Target, inorganic diphosphatase from Acidobacteriaceae (possibly one domain of it): MKSLTDPTKLKPINKKDDLLQVIIETPAGSRNKFAYDPDQGIFALKKVLPAGMVFPYDFGFLPQTIAPDGDPLDVLLLMDEPAFPGCAVHARLIGVIEGEQLDGKKKIRNDRCRCCRSQSHVR
Starting binder, a nanobody: QVQLVESGGGLVQPGGSLRLSCAASGFTSDIKTMAWFRQAPGKEREGVSWLVIVIGYITYVDSVKDRFTISRHNANNTVYLQMNMLKPEDTAIYYCAARSGLNTDYSESEYAYWGQGTQVTVSS

In silico complex, binder last:
């Protein structure tokens, strides 16, 4: 029996259409922040948000991509229902979330995050 | 109304290197994938490397893996093809192409925009 597939090795694009394959790390409504731990090959609890705070959307990553910080691109995923850590979701790209970080007077552009909508059915 | 301009071709000895550039201009906001194709004398045009710009996803045809590297400078619409360890078989006209789709379809018919090509000749 083959072991579980390494999610970082999955393809980020559906071959037949313009859909991305997003790997969910933290589901919407979660106070827990989960993330993939490549050293252990599991999704691990990284921290717990302060009381009264939850993740407002499903968050995940695009496998085989590299953001400026060396990690895969983050995805904010609009879904009808929350998924679970490790779930693969096909989604349509609908936007890019760009931000700035100031470190002293140095302006750092952060274009690491993509906004996607899940596609449960092909129209 | 999208224009692609290749540069960087030339004559090089076997084992040498060249760096091709493709600058995109015009109405480029819809372009999501840029690719390099090549056509050797007497052969059909074939894909070489693909870059899905919006997510940074890269693929190569097997024959150039580990020798060629596609890259992009900053967030602009200029892509590069670094070609190392060149062989006489790499001799071809190299074309830059672009499309609005995300997939890495190998078919040239899926690409709407094409440059005029740049000659690469690998010869003693």
């Amino acid at each position: 029996m083959k072991s579980l597939t390494d999610p970082t090795k999955l393809k980020p694009i559906n071959k037949k259409d313009d859909l991305l394959q997003v790997i969910i790390e933290t589901p919407a409504g979660s106070r827990n922040k989960f993330a993939y731990d490549p050293d252990q090959g599991i999704f691990a609890l990284k921290k717990v948000l302060p009381a009264g705070m939850v993740f407002p959307y499903d968050f995940g990553f695009l496998p085989q991509t590299i953001a400026p910080d060396g990690d895969p691109l983050d995805v904010l995923l609009l879904m009808d229902e929350p998924a679970f850590p490790g779930c693969a979701v096909h989604a349509r790209l609908i936007g890019v979330i760009e931000g700035e970080q100031l470190d002293g007077k140095k302006k750092i552009r952060n274009d690491r995050c993509r906004c996607c909508r899940s596609q449960s059915h092909v129209r | 109304q999208v224009q692609l301009v290749e540069s960087g071709g030339g004559l090089v000895q076997p084992g040498g290197s060249l760096r091709l550039s493709c600058a995109a201009s015009g109405f480029t906001s819809d372009i999501k994938t840029m690719a390099w194709f090549r056509q050797a004398p007497g052969k059909e045009r074939e894909g070489v490397s693909w870059l899905v710009i919006v997510i940074g996803y890269i693929t190569y045809v097997d024959s150039v893996k580990d020798r060629f590297t596609i890259s992009r400078h900053n967030a602009n619409n200029t892509v590069y093809l670094q070609m190392n360890m060149l062989k006489p078989e790499d001799t071809a006209i190299y074309y830059c192409a672009a499309r609005s789709g995300l997939n890495t379809d190998y078919s040239e018919s899926e690409y709407a925009y094409w440059g005029q090509g740049t000659q690469v000749t690998v010869s003693s």

Everything below, structures and outcomes alike, is computed by a structural model rather than measured, so treat each effect as likely but unverified. Residues are numbered sequentially along each chain as shown.

## Variant 1: G101N

Gly101 sits in CDR3 of the binder, and G101N gives it a polar side chain. How does this variant compare with the starting design, which is the first template?

Prediction: it comes out level with the template, which stays in place. Gly101 barely meets the target's Asp18, and Asn101 does no more. The changes lie nearby. The binder's Thr104 now packs against Ile13 and bonds to Asn14 through both its backbone and its side chain. In exchange, Ile55 loses Ile13, Leu102 loses Leu20, and the Asn103 side chain loses its hydrogen bond to the backbone of Lys15. Gains and losses may roughly cancel.

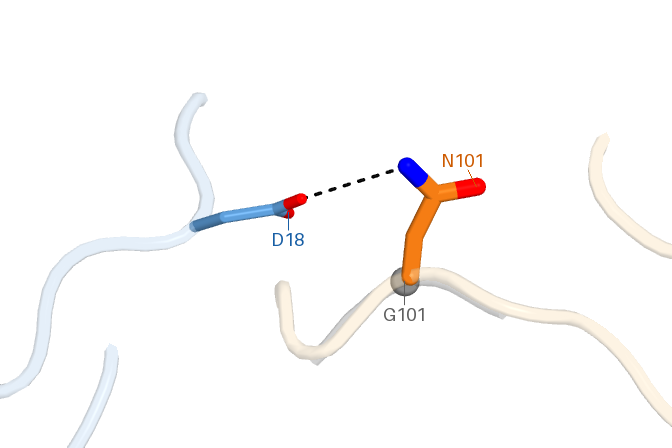
Close-up of G101N near the target's Asp18, with the old side chain in gray, the new one in orange and the target residue in blue. Here and below, any dashes link polar atoms that lie close in one sampled model; only those that persist from model to model count as bonds in the text.

## Variant 2: T104D

Thr104 is also in CDR3. T104D replaces a small, neutral polar side chain with a negatively charged one. Does the variant land ahead of the template or behind it?

Prediction: it comes out ahead, and T104D is carried forward. In the template, Thr104 has no lasting contact with the target. Asp104 forms a salt bridge with Lys11, packs against Ile13, Asn14 and Lys15, pairs backbone to backbone with Asn14, and uses its side chain to hydrogen-bond the backbone of Lys15. Some contacts disappear: Val52 and Ile55 let go of Ile13, and the Asn103 side chain loses the Lys15 backbone. The likely reason for the net gain is opposite charge, since a negative side chain suits a spot beside a target lysine.

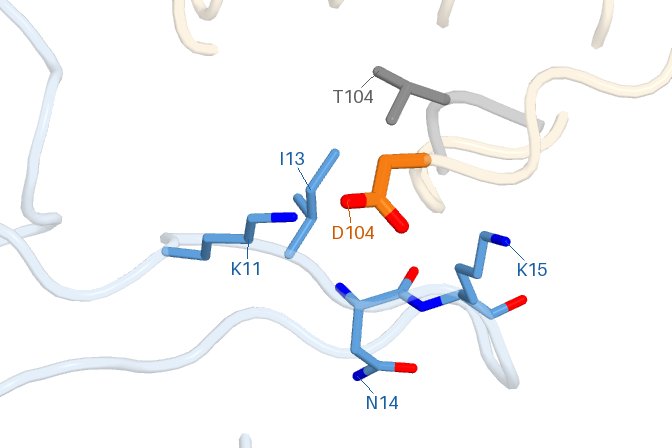
Close-up of T104D with the target's Lys11, Ile13, Asn14 and Lys15.

## Variant 3: G56R + E110R

This variant has two mutations. G56R puts a long, positive side chain on a CDR2 glycine, while E110R reverses a charge in CDR3. What happens to the ranking?

Prediction: the variant comes out far ahead, and both mutations join the template. Gly56 has no steady target contact. Arg56 forms a salt bridge with Asp111, packs on Ile66, Pro68 and Leu73, and pairs with Ile66 through the backbone, although it also sits near the like-charged Arg114. Residue 110 has no steady contact before or after. Leu102 gains a backbone pairing with Asp18. The new contacts point to Arg56, plausibly through its attraction to Asp111, but the two mutations are not tested apart.

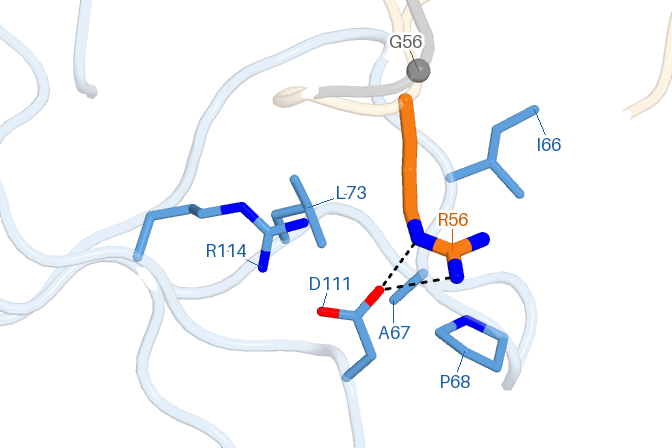
Close-up of G56R with the target's Ile66, Ala67, Pro68, Leu73, Asp111 and Arg114.

## Variant 4: V54Y + Y57A

Both mutations fall in CDR2. V54Y enlarges a small hydrophobic side chain, and Y57A cuts an aromatic one down to a methyl group. Is the exchange even?

Prediction: no, the variant comes out far behind, and the template is kept. There, Val54 packs on Leu93 and its backbone hydrogen-bonds to Arg114, while Tyr57 packs on Pro12, Ile13 and Gln64. In the variant, the model cannot place either new residue dependably, so new contacts cannot be read. Alanine is probably too small to cover what Tyr57 covers, but the share of each mutation is unknown.

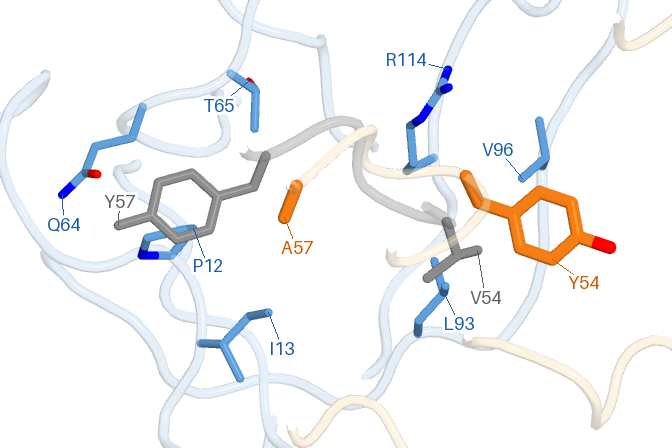
Close-up of V54Y and Y57A with the target's Pro12, Ile13, Gln64, Thr65, Leu93, Val96 and Arg114.

## Variant 5: I55L + Y111F

I55L rearranges a hydrophobic CDR2 side chain without changing its size, and Y111F removes a hydroxyl group in CDR3. Do such gentle mutations move the prediction?

Prediction: they do, and the variant comes out ahead, so both are carried forward. The direct contacts don't explain why. Ile55 packs on Pro12, Leu20 and Leu62, whereas Leu55 keeps only Leu20, and residue 111 has no steady contact in either case. Elsewhere, Leu102 gains Leu93 but loses its backbone pairing with Asp18, Arg56 loses Leu73, and Asn103 gains hydrogen bonds to Asp18 from both backbone and side chain. Those last bonds may help, but neither mutation can claim the credit.

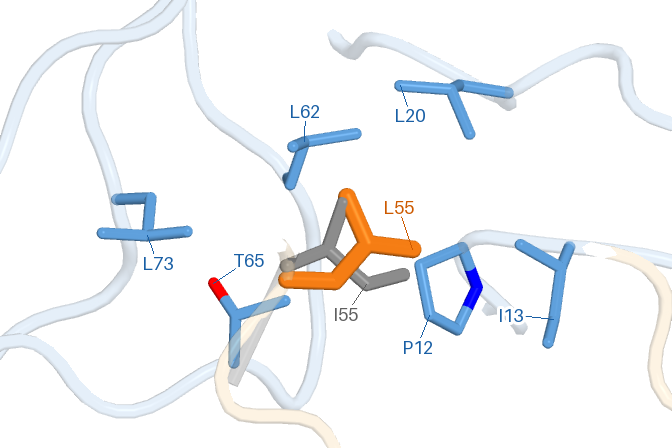
Close-up of I55L with the target's Pro12, Ile13, Leu20, Leu62, Thr65 and Leu73.

## Variant 6: R56E

R56E reverses the charge at CDR2 position 56, from positive to negative. Where does the variant rank?

Prediction: it comes out far behind, so Arg56 stays. Arg56 forms a salt bridge with Asp111, packs on Ile66 and Pro68, and pairs with the backbone of Ile66. Glu56 gives all of that up for a salt bridge with the target's Arg112. A negative side chain is probably a poor match for the neighborhood of Asp111, and the new salt bridge doesn't make up the difference.

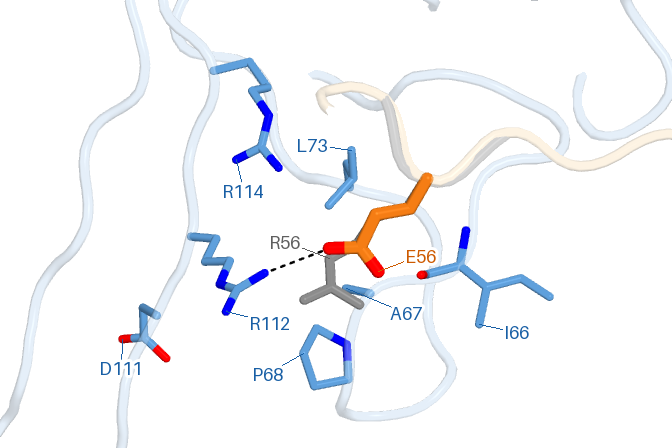
Close-up of R56E with the target's Ile66, Ala67, Pro68, Leu73, Asp111, Arg112 and Arg114.

## Variant 7: V54W + R56M

V54W introduces a large aromatic side chain in CDR2, and R56M trades a charged side chain for a flexible hydrophobic one. Can added hydrophobic surface stand in for the charge?

Prediction: not in this pairing. The variant comes out far behind, and the template holds. Yet Trp54 keeps Leu93 and the backbone bond to Arg114 while adding Val96, and Met56 keeps Ile66, its backbone pairing and Pro68 while adding Leu73. What goes missing is the salt bridge with Asp111, along with the backbone hydrogen bonds from Leu102 and Asn103 to Asp18. Leu102 partly compensates through Asp17, Leu20 and a backbone pairing with Asp18. These contacts don't account for so large a drop.

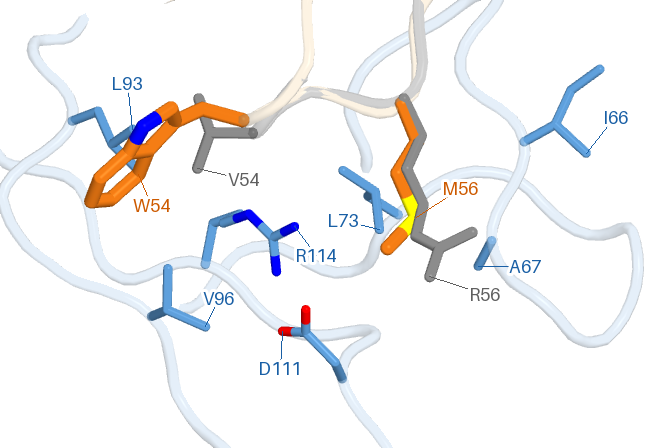
Close-up of V54W and R56M with the target's Ile66, Ala67, Leu73, Leu93, Val96, Asp111 and Arg114.

## Variant 8: R56F

R56F replaces the same arginine with a neutral aromatic side chain, this time alone. Does the variant rise, fall or hold steady?

Prediction: it holds steady, level with the template, and Arg56 remains. Phe56 loses the salt bridge with Asp111 but keeps the backbone pairing with Ile66 and the packing on Ile66 and Pro68. It also packs on Ala67, Leu73 and Asp111. The broader hydrophobic contact plausibly offsets the lost charge pairing, which suggests that this site can be satisfied in more than one way.

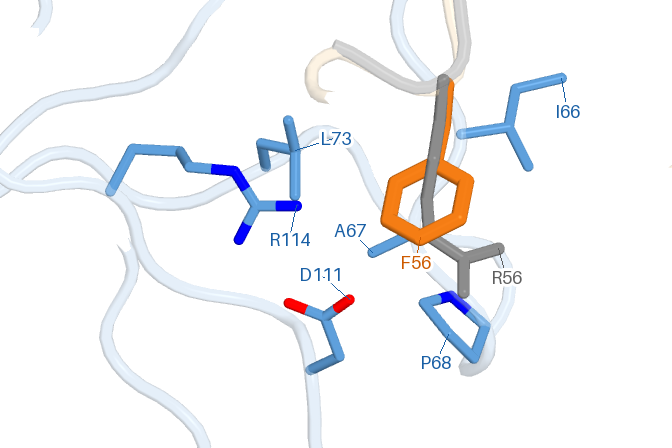
Close-up of R56F with the target's Ile66, Ala67, Pro68, Leu73, Asp111 and Arg114.

## Variant 9: V52W + D105W

Here two tryptophans arrive together, V52W in CDR2 and D105W in CDR3. Does so much aromatic surface pay off?

Prediction: the variant comes out behind, and neither mutation is kept. Val52 barely meets Ile13 in the template, and Asp105 barely meets Lys15. Trp52 packs on Ile13, while Trp105 packs on Ile13, Asp18, Leu20 and Leu93 and adds a backbone bond to Asp18. However, the whole binder shifts on the target. Leu55, Leu102 and Asn103 pick up Ile13, Ile94 and Arg92 respectively, while Tyr57 loses Ile13 and Leu102 loses Asp18. Making room for two bulky side chains may cost more than their contacts return.

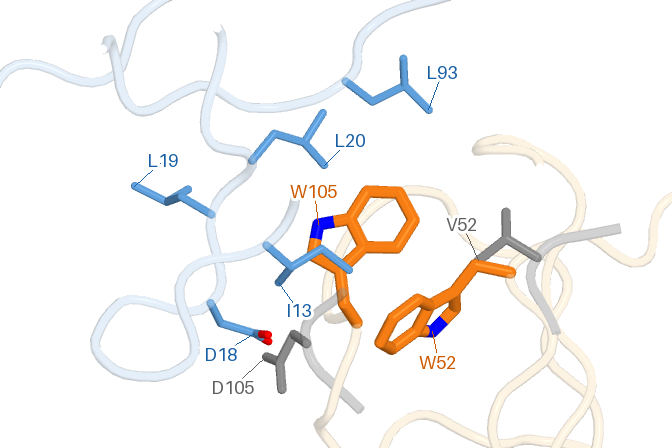
Close-up of V52W and D105W, the old binder laid onto the new pose, with the target's Ile13, Asp18, Leu19, Leu20 and Leu93.

## Variant 10: R56W + D104Q

R56W puts a neutral aromatic side chain in CDR2, and D104Q neutralizes an acid in CDR3 while keeping it polar. How does the pair fare?

Prediction: it comes out far behind, and the template is unchanged. Trp56 still packs on Ile66 and Pro68 but loses the backbone pairing and the salt bridge with Asp111. Gln104 holds Ile13, Asn14 and the backbone pairing and adds Lys15 packing, yet loses the Lys11 salt bridge and the side-chain bond to the Lys15 backbone. New packing by Leu55 on Ile13 and Leu73, and by Asn103 on Asp17, doesn't rescue it. Losing charge pairing at both sites is a plausible cause, though the mutations aren't separated.

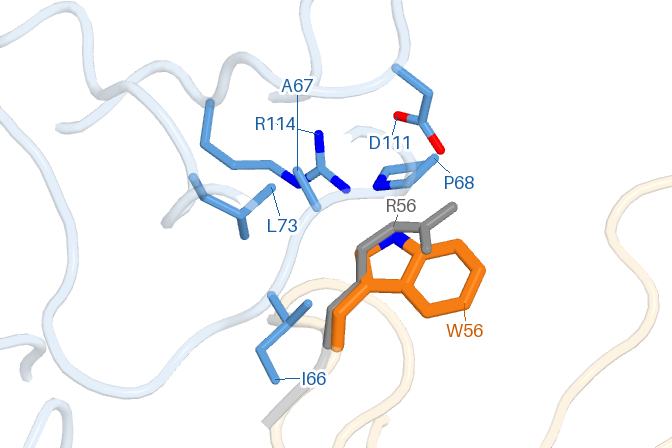
Close-up of R56W with the target's Ile66, Ala67, Pro68, Leu73, Asp111 and Arg114.

## Variant 11: G101Y + N103H

Both mutations are in CDR3: G101Y adds a large aromatic ring, and N103H exchanges a small amide for a bulkier ring. Which way does the ranking go?

Prediction: down, with the variant far behind and the template retained. Tyr101 packs on Asp17. His103 keeps Lys15, gaining a side-chain bond to its backbone, and touches Asp17, but the hydrogen bonds from Asn103 to Asp18 are gone. Asp104 loses its salt bridge with Lys11, though it packs on Lys15, and Leu102 trades Leu93 for a backbone pairing with Asp18. Even a new salt bridge from Arg110 to Asp17 doesn't offset this. The added bulk may disturb the loop, but no single mutation can be blamed.

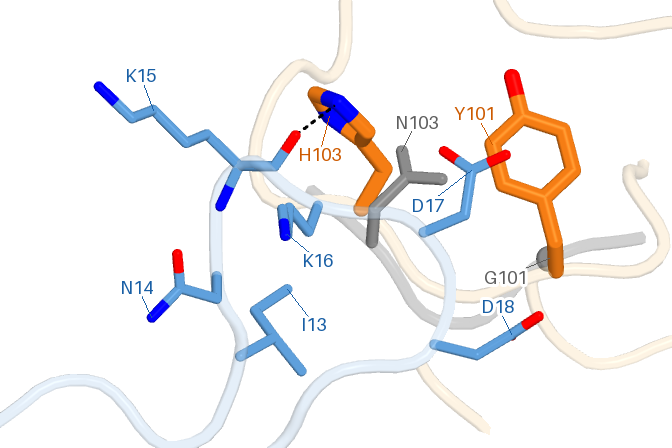
Close-up of G101Y and N103H with the target's Ile13, Asn14, Lys15, Lys16, Asp17 and Asp18.

## Variant 12: V54M + G101S

V54M lengthens a hydrophobic CDR2 side chain, and G101S adds a small polar group in CDR3. Is either change noticeable in the ranking?

Prediction: together they come out level with the template, which is kept. Met54 retains Leu93 and the backbone bond to Arg114 and reaches Val96 as well. Ser101 only grazes Asp17. The binder's Lys32 gains a salt bridge with Asp18, and Leu102 gains Ile13 and a backbone pairing with Asp18. Against that, Leu102 loses Leu93, and the other backbone bonds from Leu102 and Asn103 to Asp18 vanish. Methionine probably fits because it stays hydrophobic.

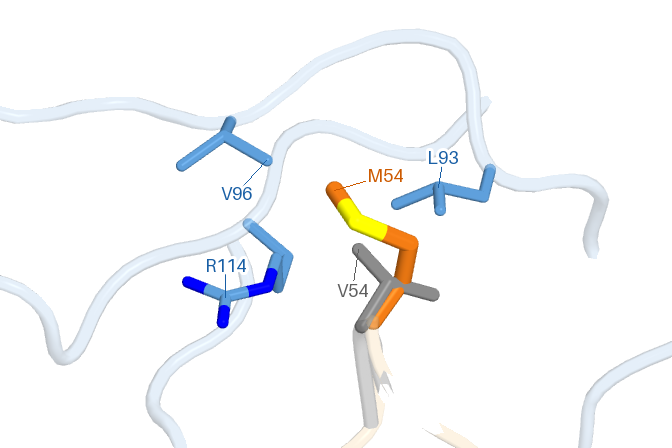
Close-up of V54M with the target's Leu93, Val96 and Arg114.

## Variant 13: R56D

R56D is another charge reversal at position 56, with a shorter acid than glutamate. Does the shorter side chain change the verdict?

Prediction: it doesn't. The variant comes out far behind, and Arg56 stays. Asp56 only grazes Gln64, Thr65 and Ile66, losing the packing, the backbone pairing and the salt bridge with Asp111. As with glutamate, a negative charge near Asp111 is probably unwelcome.

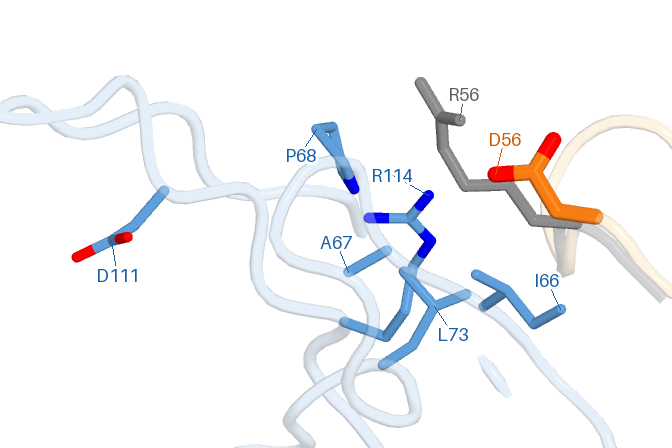
Close-up of R56D with the target's Ile66, Ala67, Pro68, Leu73, Asp111 and Arg114.

## Variant 14: V54D + L55Q

Two neighboring hydrophobic CDR2 residues turn polar here, one of them charged. What does the model make of V54D and L55Q?

Prediction: the variant comes out far behind, and the template stands. It has Val54 on Leu93, with a backbone bond to Arg114, and Leu55 on Leu20. Neither replacement settles into a position the model trusts. Polar side chains are likely a poor match for these target leucines, although the two effects can't be told apart.

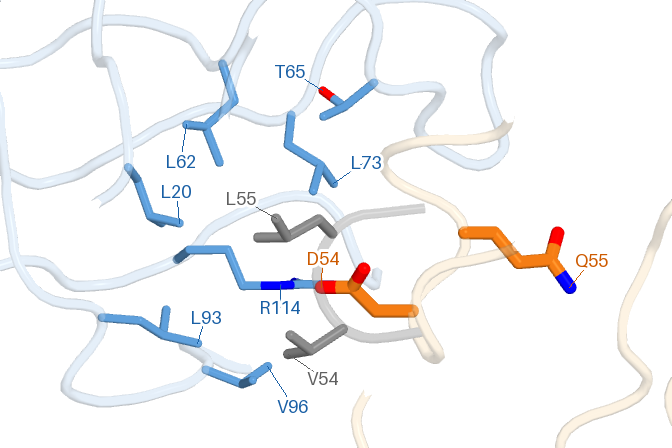
Close-up of V54D and L55Q, the variant laid onto the earlier design's pose, with the target's Leu20, Leu62, Thr65, Leu73, Leu93, Val96 and Arg114.

## Variant 15: N103W

N103W replaces a small amide in CDR3 with the largest aromatic side chain, on its own. Is the extra surface useful here?

Prediction: apparently not, as the variant comes out far behind and Asn103 is kept. Asn103 packs on Lys15 and hydrogen-bonds to Asp18 through backbone and side chain. Trp103 loses all of this and packs on Asp17 instead. Leu102 also loses Leu93, and the Asp104 side chain loses the Lys15 backbone. The site seems to suit a small polar residue better than a bulky one.

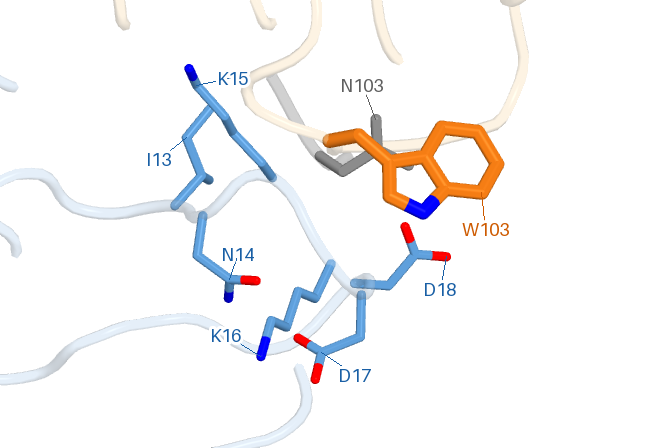
Close-up of N103W with the target's Ile13, Asn14, Lys15, Lys16, Asp17 and Asp18.

## Variant 16: L55G

L55G strips the side chain from CDR2 position 55 and changes nothing else. How much does the prediction depend on it?

Prediction: heavily. The variant comes out far behind, so Leu55 remains. Leu55 packs on Leu20, and glycine has no side chain to do the same. The model doesn't place Gly55 dependably either, so the loss may reach beyond that one contact.

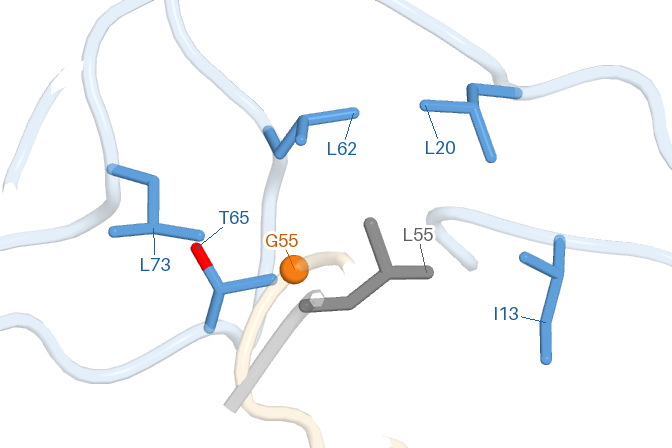
Close-up of L55G, the variant laid onto the earlier design's pose, with the target's Ile13, Leu20, Leu62, Thr65 and Leu73.

## Variant 17: R56G + D104T

These mutations restore the starting residues at two positions, glycine at 56 and threonine at 104. Does the template need what it has there?

Prediction: it seems to need at least one of them, since the variant comes out far behind and is dropped. Gly56 has no steady contact. Thr104 keeps Ile13, Asn14, the backbone pairing and a side-chain bond to the Lys15 backbone, and adds one to the Asn14 backbone, but it can't form the salt bridge with Lys11. Leu55 gains Ile13 and Asn103 gains Asp17, to little effect. Losing both charged side chains is the likely reason, with their shares unresolved.

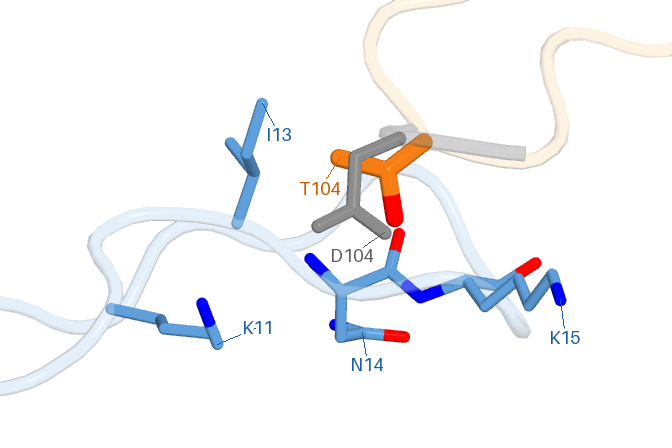
Close-up of D104T with the target's Lys11, Ile13, Asn14 and Lys15.

## Variant 18: Y57S + D104Y

Y57S removes an aromatic ring from CDR2, while D104Y puts one into CDR3 in place of an acid. Does moving the ring work?

Prediction: it doesn't, and the variant comes out far behind the template. Tyr57 packs on Pro12, Ile13 and Gln64, and Asp104 forms a salt bridge with Lys11 alongside its bonds to Asn14 and Lys15. Neither Ser57 nor Tyr104 is placed dependably. Serine is probably too small for the first site, and tyrosine lacks the charge for the second, but the pair is tested only together.

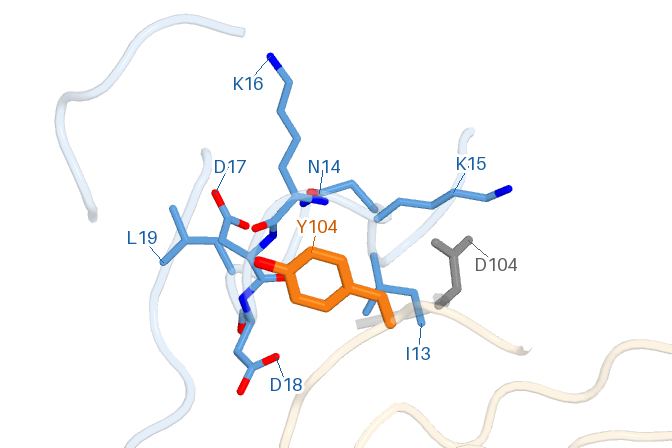
Close-up of D104Y, the variant laid onto the earlier design's pose, with the target's Ile13, Asn14, Lys15, Lys16, Asp17, Asp18 and Leu19.

## The best design

The overall best is the template formed at variant 5, carrying T104D, G56R, E110R, I55L and Y111F. It comes out far ahead of the starting design in the prediction, and the model is confident of its interface.

Best design: QVQLVESGGGLVQPGGSLRLSCAASGFTSDIKTMAWFRQAPGKEREGVSWLVIVLRYITYVDSVKDRFTISRHNANNTVYLQMNMLKPEDTAIYYCAARSGLNDDYSESRFAYWGQGTQVTVSS

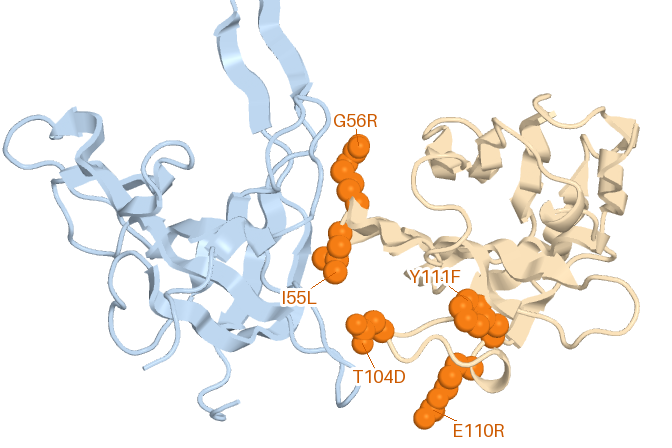
The whole final complex, with the target in pale blue, the binder in pale orange and the side chains that differ from the start as orange spheres.

## What this target wants from a binder

The predictions favor a CDR2 that is mostly hydrophobic. Position 54 faces Leu93 and does well with valine; methionine also holds level, alongside G101S. Tyrosine, tryptophan and aspartate there all fall far behind, but always with a second mutation. Position 55 needs a hydrophobic side chain for Leu20: leucine serves, and glycine alone is costly. Position 57 appears to want tyrosine against Pro12, Ile13 and Gln64, though its smaller replacements are never tested alone.

Position 56 accepts either arginine, which pairs with Asp111, or phenylalanine, which spreads over Ile66 to Leu73. Acids are the clear thing to avoid, since both fail on their own. Glycine, methionine and tryptophan fail only in combinations.

In CDR3, the predictions favor an acid at position 104, near Lys11, and a small polar asparagine at 103, near Lys15 and Asp18. Tryptophan at 103 is a clear loss. Leu102 bridges Asp18 and Leu93 but is never mutated. Position 101 tolerates asparagine, while larger aromatics around this loop tend to accompany losses. The contributions of Arg110 and Phe111 remain open, because neither touches the target steadily in the best design.

The broader lesson is to match charge and size to each site: a variant can gain contacts and still come out behind.